Engineer: A phenylalanine on one of the target's loops sits among several of the binder's hydrophobic side chains. The target is the mannose-specific EIIBCA component of a Bacillota PTS system, possibly just one domain, and the binder is a nanobody, numbered sequentially along its chain.

Target: MNISSIMSKNIIFLGLSASSREEAVRTMADGMVQYGYVSDKEKYLAAVRERENEGTTGIGFGVAIPHGKSDGVKSPCLAYARLAAPVDWNSFDGKPVTSVFLIGVPEKNAGNDHLKILIAISKRLMHEDFRQKLAQAATPEEILEVIKSIDE

Starting nanobody: QVQLQESGGGLVQPGGSLRLSCAASGFTNPGFILGWFRQAPGKEREFVAASSESENTTNYADSVKGRFTISTDNAKNTVYLQMNSLNSGDTAVYYCAAMVFGIDEGEKAIMRNYWGQGTQVTVSS

The two are predicted to dock like this:
Amino acid sequence: MNISSIMSKNIIFLGLSASSREEAVRTMADGMVQYGYVSDKEKYLAAVRERENEGTTGIGFGVAIPHGKSDGVKSPCLAYARLAAPVDWNSFDGKPVTSVFLIGVPEKNAGNDHLKILIAISKRLMHEDFRQKLAQAATPEEILEVIKSIDE
Amino acid sequence: QVQLQESGGGLVQPGGSLRLSCAASGFTNPGFILGWFRQAPGKEREFVAASSESENTTNYADSVKGRFTISTDNAKNTVYLQMNSLNSGDTAVYYCAAMVFGIDEGEKAIMRNYWGQGTQVTVSS
């Protein structure tokens, strides 16, 4: 699986201004639509909201992994945002969020290879060294290179 | 499947102590975050404390810092919440919770939350 097929620098947002979880997710989804990952934004956002209502996607350590499986998603995708200010996500450890990984999953995906890669990335976020590398990245290209290092 | 079962709740006087336990079973993946939440009547469920296995860290809500201590016994797959200096604001149903990554093949979610049934803590005035 090639990370470039699920993530590009065009859906990496450093210094994203948002006052709420919903605003952050919507702004990131606009990028997914613009660059062809999502065909029906409102259908996708509804799936993300439904998943969030089942339990927070704030995994702790200032990180959230909002995600949704929807036929409004054309291809598997991962967007990243570093928020300009912390946002409440009702995270599992009680900390506000500054790093957001928005994940889109198509409804009809015959293989689970993309899902396995996305899960692996999400698990890596539990490791401080990985989070520090992301925090030190100054450009979308650097963020993408950190993410690609997992796939290798 | 992950199953969580709380125990140790009860009636306690202000200033008293209780120790809650949560027996956990059904883990198939590493990388758990275990925690405690509580819900008072008519209120939303709120975070109390969490322990991260992979980070060896703990975190607490401001309202319980210095009074509550979360701990684990990996040999028994059990998480504990030691609650000291209890006051009426601590009255609630307390829930054990787990965050688990890498769920079963075919699942629609990247990670899932699991919740216990709850145990009642009542601090009488």
């Amino acid at each position: 699986m090639n990370i470039s097929s699920i993530m590009s620098k065009n859906i990496i947002f450093l210094g994203l201004s948002a006052s709420s979880r919903e605003e952050a997710v919507r702004t990131m989804a606009d990028g997914m639509v613009q660059y062809g990952y999502v065909s029906d934004k409102e259908k996708y956002l509804a799936a993300v909201r439904e998943r969030e209502n089942e339990g927070t996607t704030g995994i702790g350590f200032g990180v959230a992994i909002p995600h949704g499986k929807s036929d409004g998603v054309k291809s598997p995708c991962l967007a990243y945002a570093r928020l300009a200010a912390p946002v409440d996500w009702n995270s599992f450890d009680g900390k506000p969020v500054t790093s957001v990984f928005l994940i889109g999953v198509p409804e009809k995906n015959a293989g689970n290879d993309h899902l396995k890669i996305l899960i692996a990335i999400s698990k890596r976020l539990m490791h401080e060294d990985f989070r520090q590398k992301l925090a030190q990245a100054a450009t979308p290209e650097e963020i993408l290179e950190v993410i690609k290092s997992i796939d290798e | 499947q992950v199953q969580l079962q709380e125990s140790g709740g009860g009636l306690v006087q202000p200033g008293g102590s209780l120790r809650l336990s949560c027996a956990a079973s059904g883990f198939t993946n590493p990388g758990f975050i275990l925690g405690w939440f509580r819900q008072a009547p008519g209120k939303e469920r709120e975070f109390v404390a969490a322990s991260s296995e992979s980070e060896n860290t703990t975190n607490y809500a401001d309202s319980v810092k210095g009074r509550f201590t979360i701990s684990t016994d990996n040999a028994k797959n059990t998480v504990y919440l030691q609650m000291n200096s209890l006051n009426s604001g601590d009255t609630a149903v307390y829930y054990c919770a787990a965050m688990v990554f890498g769920i079963d093949e075919g699942e629609k979610a990247i990670m899932r939350n699991y919740w216990g049934q709850g145990t009642q803590v009542t601090v009488s005035s």

Analyst: That is the target's Phe92, which meets the binder's Ile33, Phe37, Phe47, Ala97 and Met99. All structures and binding effects here are computed, not measured.

Engineer: One mutant combines I33M in CDR1 with F101I in CDR3. Ile33 touches the target's Phe92 and Met126, and Phe101 its Ile59, Ile65, Ser122, Lys123 and Met126. I need something at least as good as the start. Does this qualify?

Analyst: Yes, it is predicted to surpass it, and becomes the working design. Met33 adds the target's Phe61, while Ile101 keeps Ser122, Lys123 and Met126. Flexible methionine may reach further, but either substitution could be responsible.

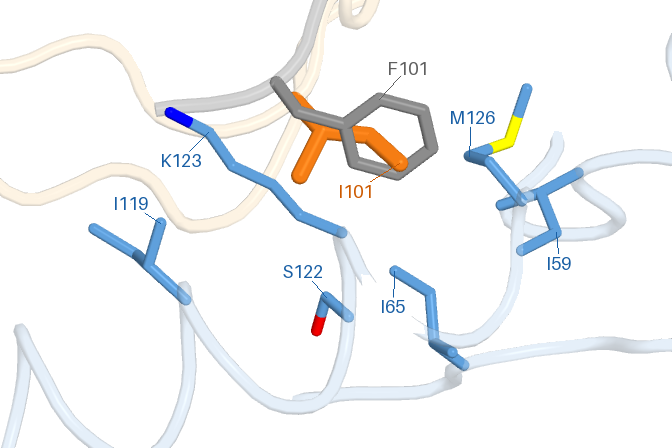
F101I near target Ser122, Lys123 and Met126, with the old side chain gray, the new orange and target residues blue. Only one of the repeated predictions is pictured each time, with dashes for its possible hydrogen bonds; the text counts only contacts that most of the models share.

Engineer: Take E55Y in CDR2 with A109I in CDR3. Glu55 lies against the target's Phe61 and Met126 to Glu128, hydrogen-bonds to Glu128's backbone and forms a salt bridge with Arg131. Ala109 grazes target Ile119. Is this mutant predicted to bind less well than the working design?

Analyst: Yes, far weaker binding is predicted. The pose shifts, with Tyr55 meeting the target's Lys123, Met126 and His127, and Ile109 its Arg51, His67, Leu115 and Leu118. Losing the salt bridge may hurt, as may the added bulk.

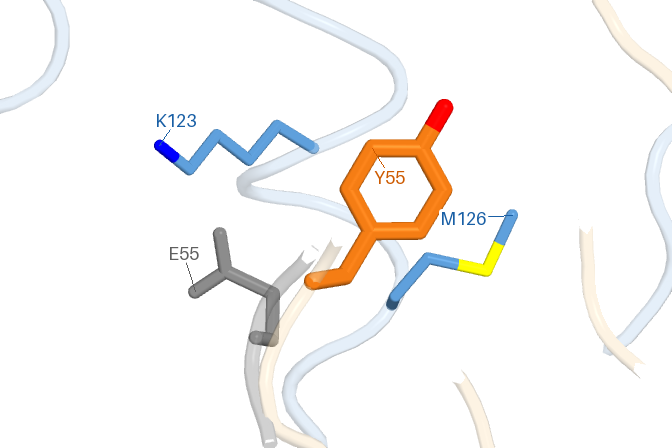
E55Y near target Lys123 and Met126, with the old binder laid onto the new pose.

Engineer: In CDR3, Met111 rests on the target's Thr57, Ile59, Ile65 and His67, and its backbone bonds to Arg51. If I drop M111I from the panel, do I miss a better binder?

Analyst: No, predicted binding declines. Ile111 keeps those partners, so its contacts don't explain the result, though the binder's Met99 loses target Met126.

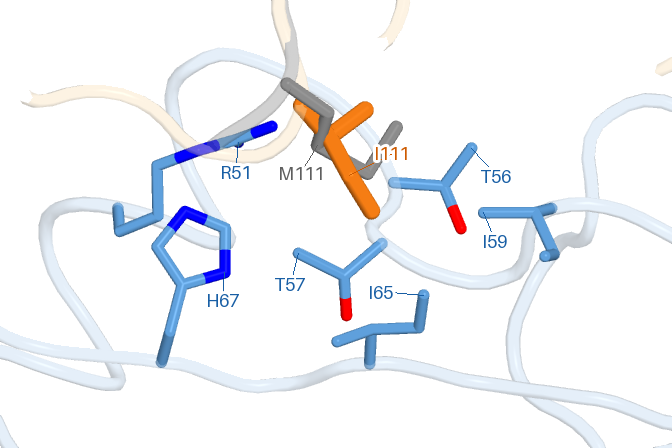
M111I among target Arg51, Thr57, Ile59, Ile65 and His67.

Engineer: Neighboring Arg112 only brushes the target's Arg51. True or false: R112G would favor binding.

Analyst: False; it is predicted to disfavor binding strongly. Gly112 also just brushes Arg51, but the binder's Ile101 loses target Lys123 and Met126. Glycine may loosen CDR3.

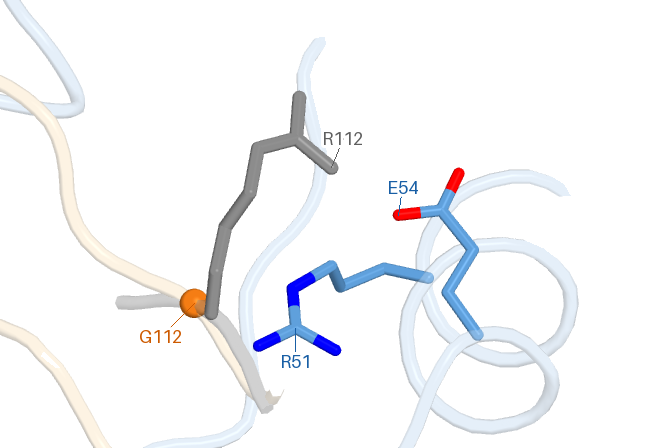
R112G near target Arg51 and Glu54.

Engineer: Gly35 in CDR1 has only glancing contact with target Phe92. Does G35L at least match the working design?

Analyst: No, it falls short in the predictions. Leu35 finds no lasting partner, the pose moves, and the binder's Met33 and Phe47 lose Phe92. There may be little room for a side chain.

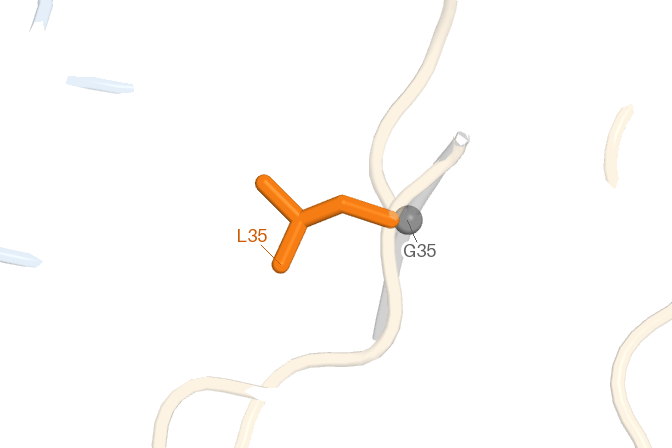
G35L, with the old binder laid onto the new pose and no target residue close enough to draw.

Engineer: Consider M111F with R112E, replacing the methionine on the target's Ile59 and Ile65 patch and the arginine skimming its Arg51. Is the mutant expected to bind less well?

Analyst: Yes, the expected loss is large. In a shifted pose, Phe111 keeps Ile59 and Ile65 but loses Thr57, His67 and the Arg51 bond, and Glu112 holds nothing steadily. The rigid ring, the reversed charge or both may be responsible.

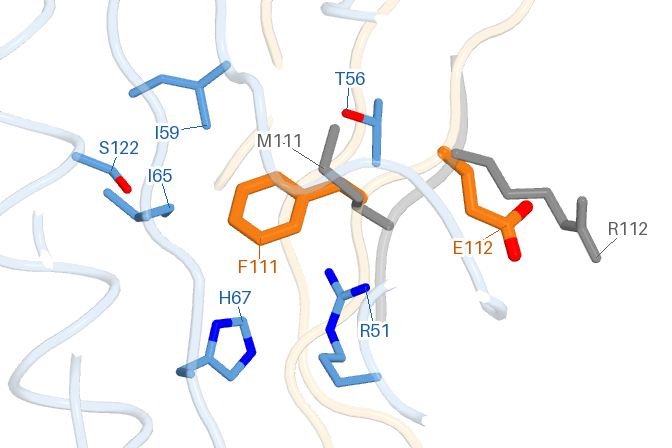
M111F and R112E near target Arg51, Ile59, Ile65 and His67, with the old binder laid onto the new pose.

Engineer: The binder's Glu107, in CDR3, has no consistent target contact. Would skipping E107V mean missing a better binder?

Analyst: Yes, predicted binding improves, and it joins the working design. Val107 settles against the target's Lys69 and Val105, and the binder's Ala109 gains target Ile119. Valine probably suits this spot by covering nonpolar surface, including lysine's hydrocarbon stem.

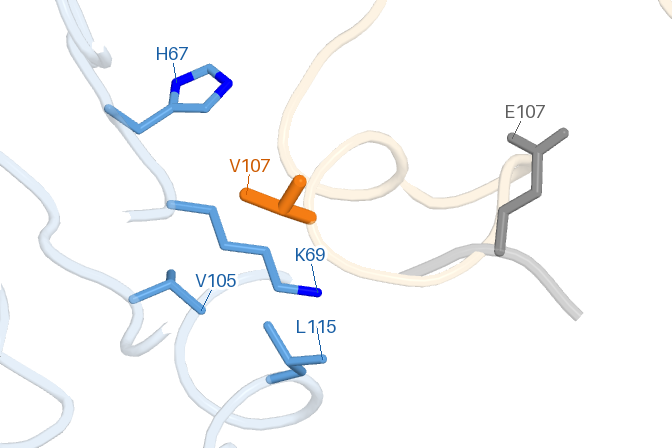
E107V near target His67, Lys69, Val105 and Leu115.

Engineer: Gly31 in CDR1 just reaches the target's Met126. True or false: G31D would favor binding.

Analyst: False; predicted binding is about the same, so Gly31 stays. Asp31 touches target Lys123, but without a salt bridge, which may explain the lack of gain.

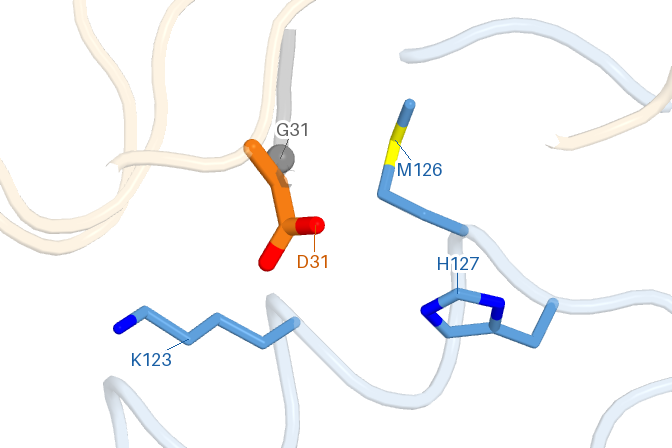
G31D near target Lys123, Met126 and His127.

Engineer: Met33 contacts the target's Phe61 and Phe92, and Ile101 its Ser122, Lys123 and Met126. Does M33W with I101W hold its own against the working design?

Analyst: No, it is predicted to fall far short. The tryptophans keep those partners, but the binder's Ala50 and Asn59 lose their hold on the target's Asp93 and Lys95. Either large ring might displace CDR2.

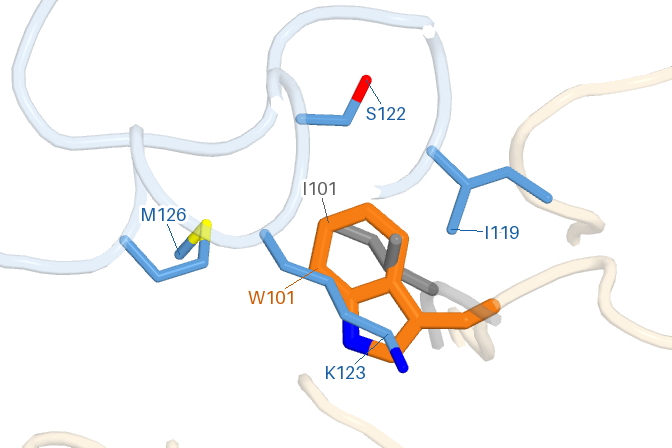
I101W near target Ile119, Ser122, Lys123 and Met126.

Engineer: What about S52D with I101Q? Ser52 in CDR2 leans on target Phe61, and Ile101 on the helix bearing Met126. Would predicted binding be lower than the working design's?

Analyst: Yes, a steep drop is predicted. Asp52 hardly reaches Phe61. Gln101 bonds to the target's Ser122 backbone and keeps Lys123 but loses Met126, and the binder's Glu55 loses its salt bridge. Added polarity may suit these nonpolar surfaces poorly, though the two effects can't be separated.

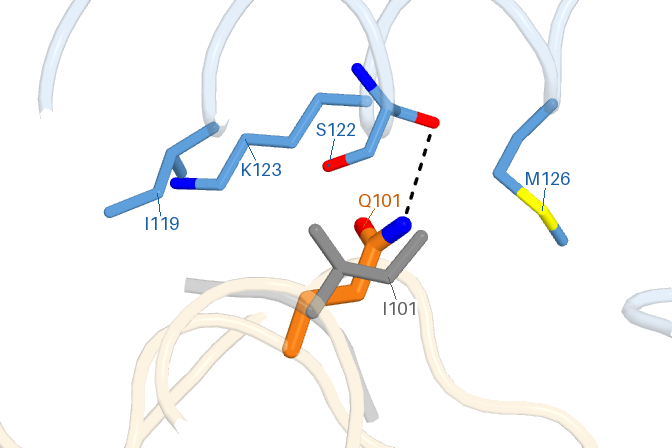
I101Q near target Ser122, Lys123 and Met126.

Engineer: M111I returns, now alongside Val107. Here Met111 contacts the target's Arg51, Thr57, Ile59 and Ile65. Would leaving it out cost me a better binder?

Analyst: No, computed binding declines again. Ile111 even adds target His67, but the binder's Asn59 loses its hydrogen bond to target Asp93. Unbranched methionine may simply fit better.

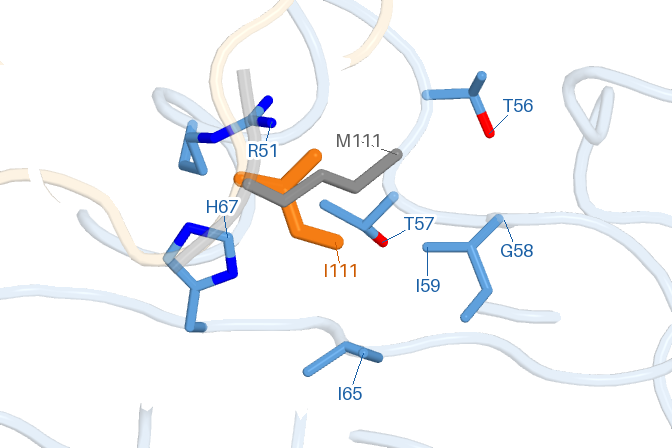
M111I among target Thr57, Ile59, Ile65 and His67.

Engineer: Met99 in CDR3 spans the target's Ile59, Phe92 and Met126. True or false: M99L would favor binding.

Analyst: False; it is predicted to disfavor binding. Leu99 retains Ile59 and Phe92 but misses Met126, plausibly because leucine is shorter.

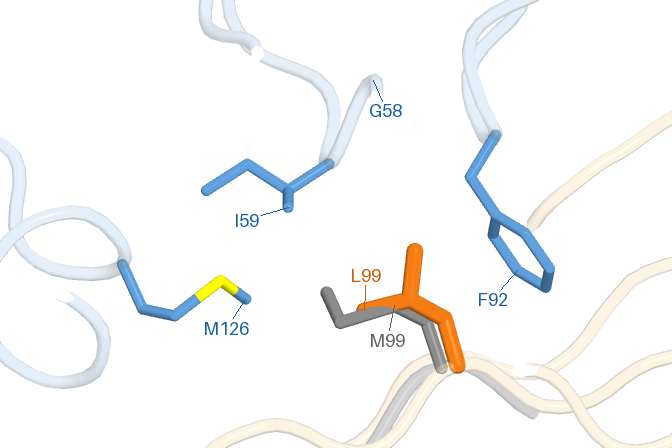
M99L near target Ile59, Phe92 and Met126.

Engineer: Asn113 in CDR3 touches the target's Gly55 and hydrogen-bonds to its Thr56 backbone. Is N113A at least as good as the working design?

Analyst: No, it is modelled as much weaker. Ala113 makes no stable contact, the pose changes, and even the binder's Glu55 loses its salt bridge. The asparagine probably anchors the loop.

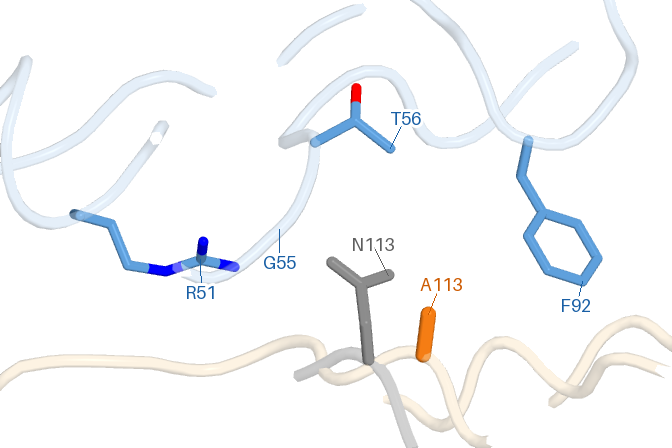
N113A near target Gly55 and Thr56, with the old binder laid onto the new pose.

Engineer: Take N59D in CDR2 with I110F in CDR3. Asn59 bonds to the target's Asp93 backbone and touches Lys95, while Ile110 sits on its His67 and Ile103. Is this mutant expected to bind less well?

Analyst: Yes, much weaker binding is predicted. Phe110 adds the target's Val105, Leu115, Leu118 and Ile119. Asp59 forms a salt bridge with Lys95, but loses the backbone bond and puts negative charge beside Asp93. Repulsion or crowding could outweigh the new contacts.

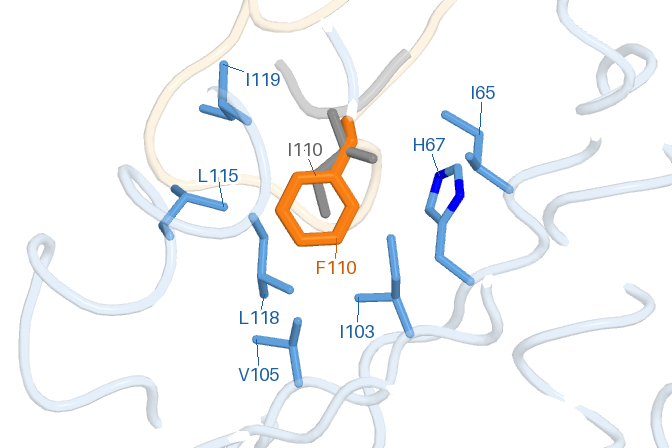
I110F among target His67, Ile103, Val105, Leu115, Leu118 and Ile119.

Engineer: Pro30 in CDR1 has no regular partner, and Ala109 rests on target Ile119. If I drop the mutant with P30S and A109D, do I miss a better binder?

Analyst: Yes, it is predicted to bind better, and both substitutions are kept. Ser30 grazes target Lys123, and the binder's Asn29 gains a backbone bond to that lysine. Asp109 has no persistent contact. Removing proline may free CDR1, but neither substitution is isolated.

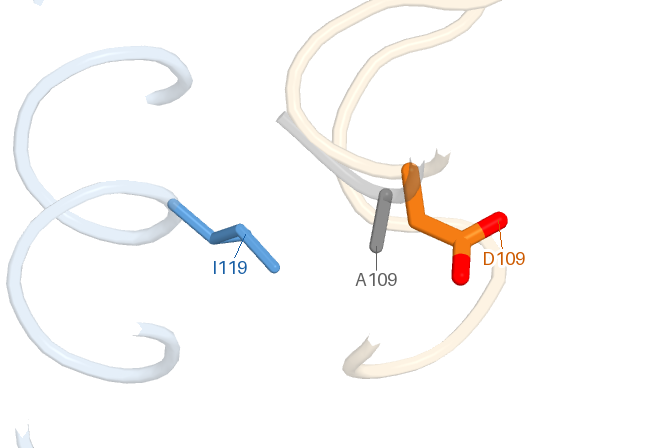
A109D near target Ile119.

Engineer: Which design is best overall?

Analyst: That one, carrying P30S, I33M, F101I, E107V and A109D. It is predicted to bind far better than the start, with a confidently modelled interface.

Final nanobody: QVQLQESGGGLVQPGGSLRLSCAASGFTNSGFMLGWFRQAPGKEREFVAASSESENTTNYADSVKGRFTISTDNAKNTVYLQMNSLNSGDTAVYYCAAMVIGIDEGVKDIMRNYWGQGTQVTVSS

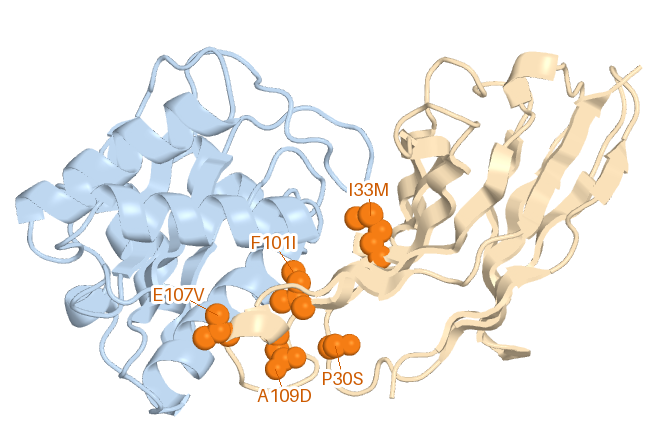
The final complex, with the target pale blue, the binder pale orange and side chains differing from the start as orange spheres.

Engineer: What does this target want from a binder?

Analyst: The predictions favor nonpolar cover for its Phe92, Phe61, Ile59, Ile65 and Met126, supplied by the binder's Phe37, Phe47, Met33, Met99, Ile101 and Met111. At binder positions 99 and 111, methionine beats the branched alternatives tried. Val107 and Ile110 cover the strands bearing the target's His67, Ile103 and Val105.

Among polar contacts, the favored designs keep the binder's Glu55 paired with target Arg131, and its Asn59 and Asn113 bonded to the target's backbone. They also retain Gly35 and Arg112, although these scarcely touch the target.

The predictions disfavor leucine at binder position 35, glycine at 112 and alanine at 113. Mutants adding aromatic rings, or acids beside the target's Phe61 or Asp93, also fare poorly, though that evidence comes only from paired substitutions.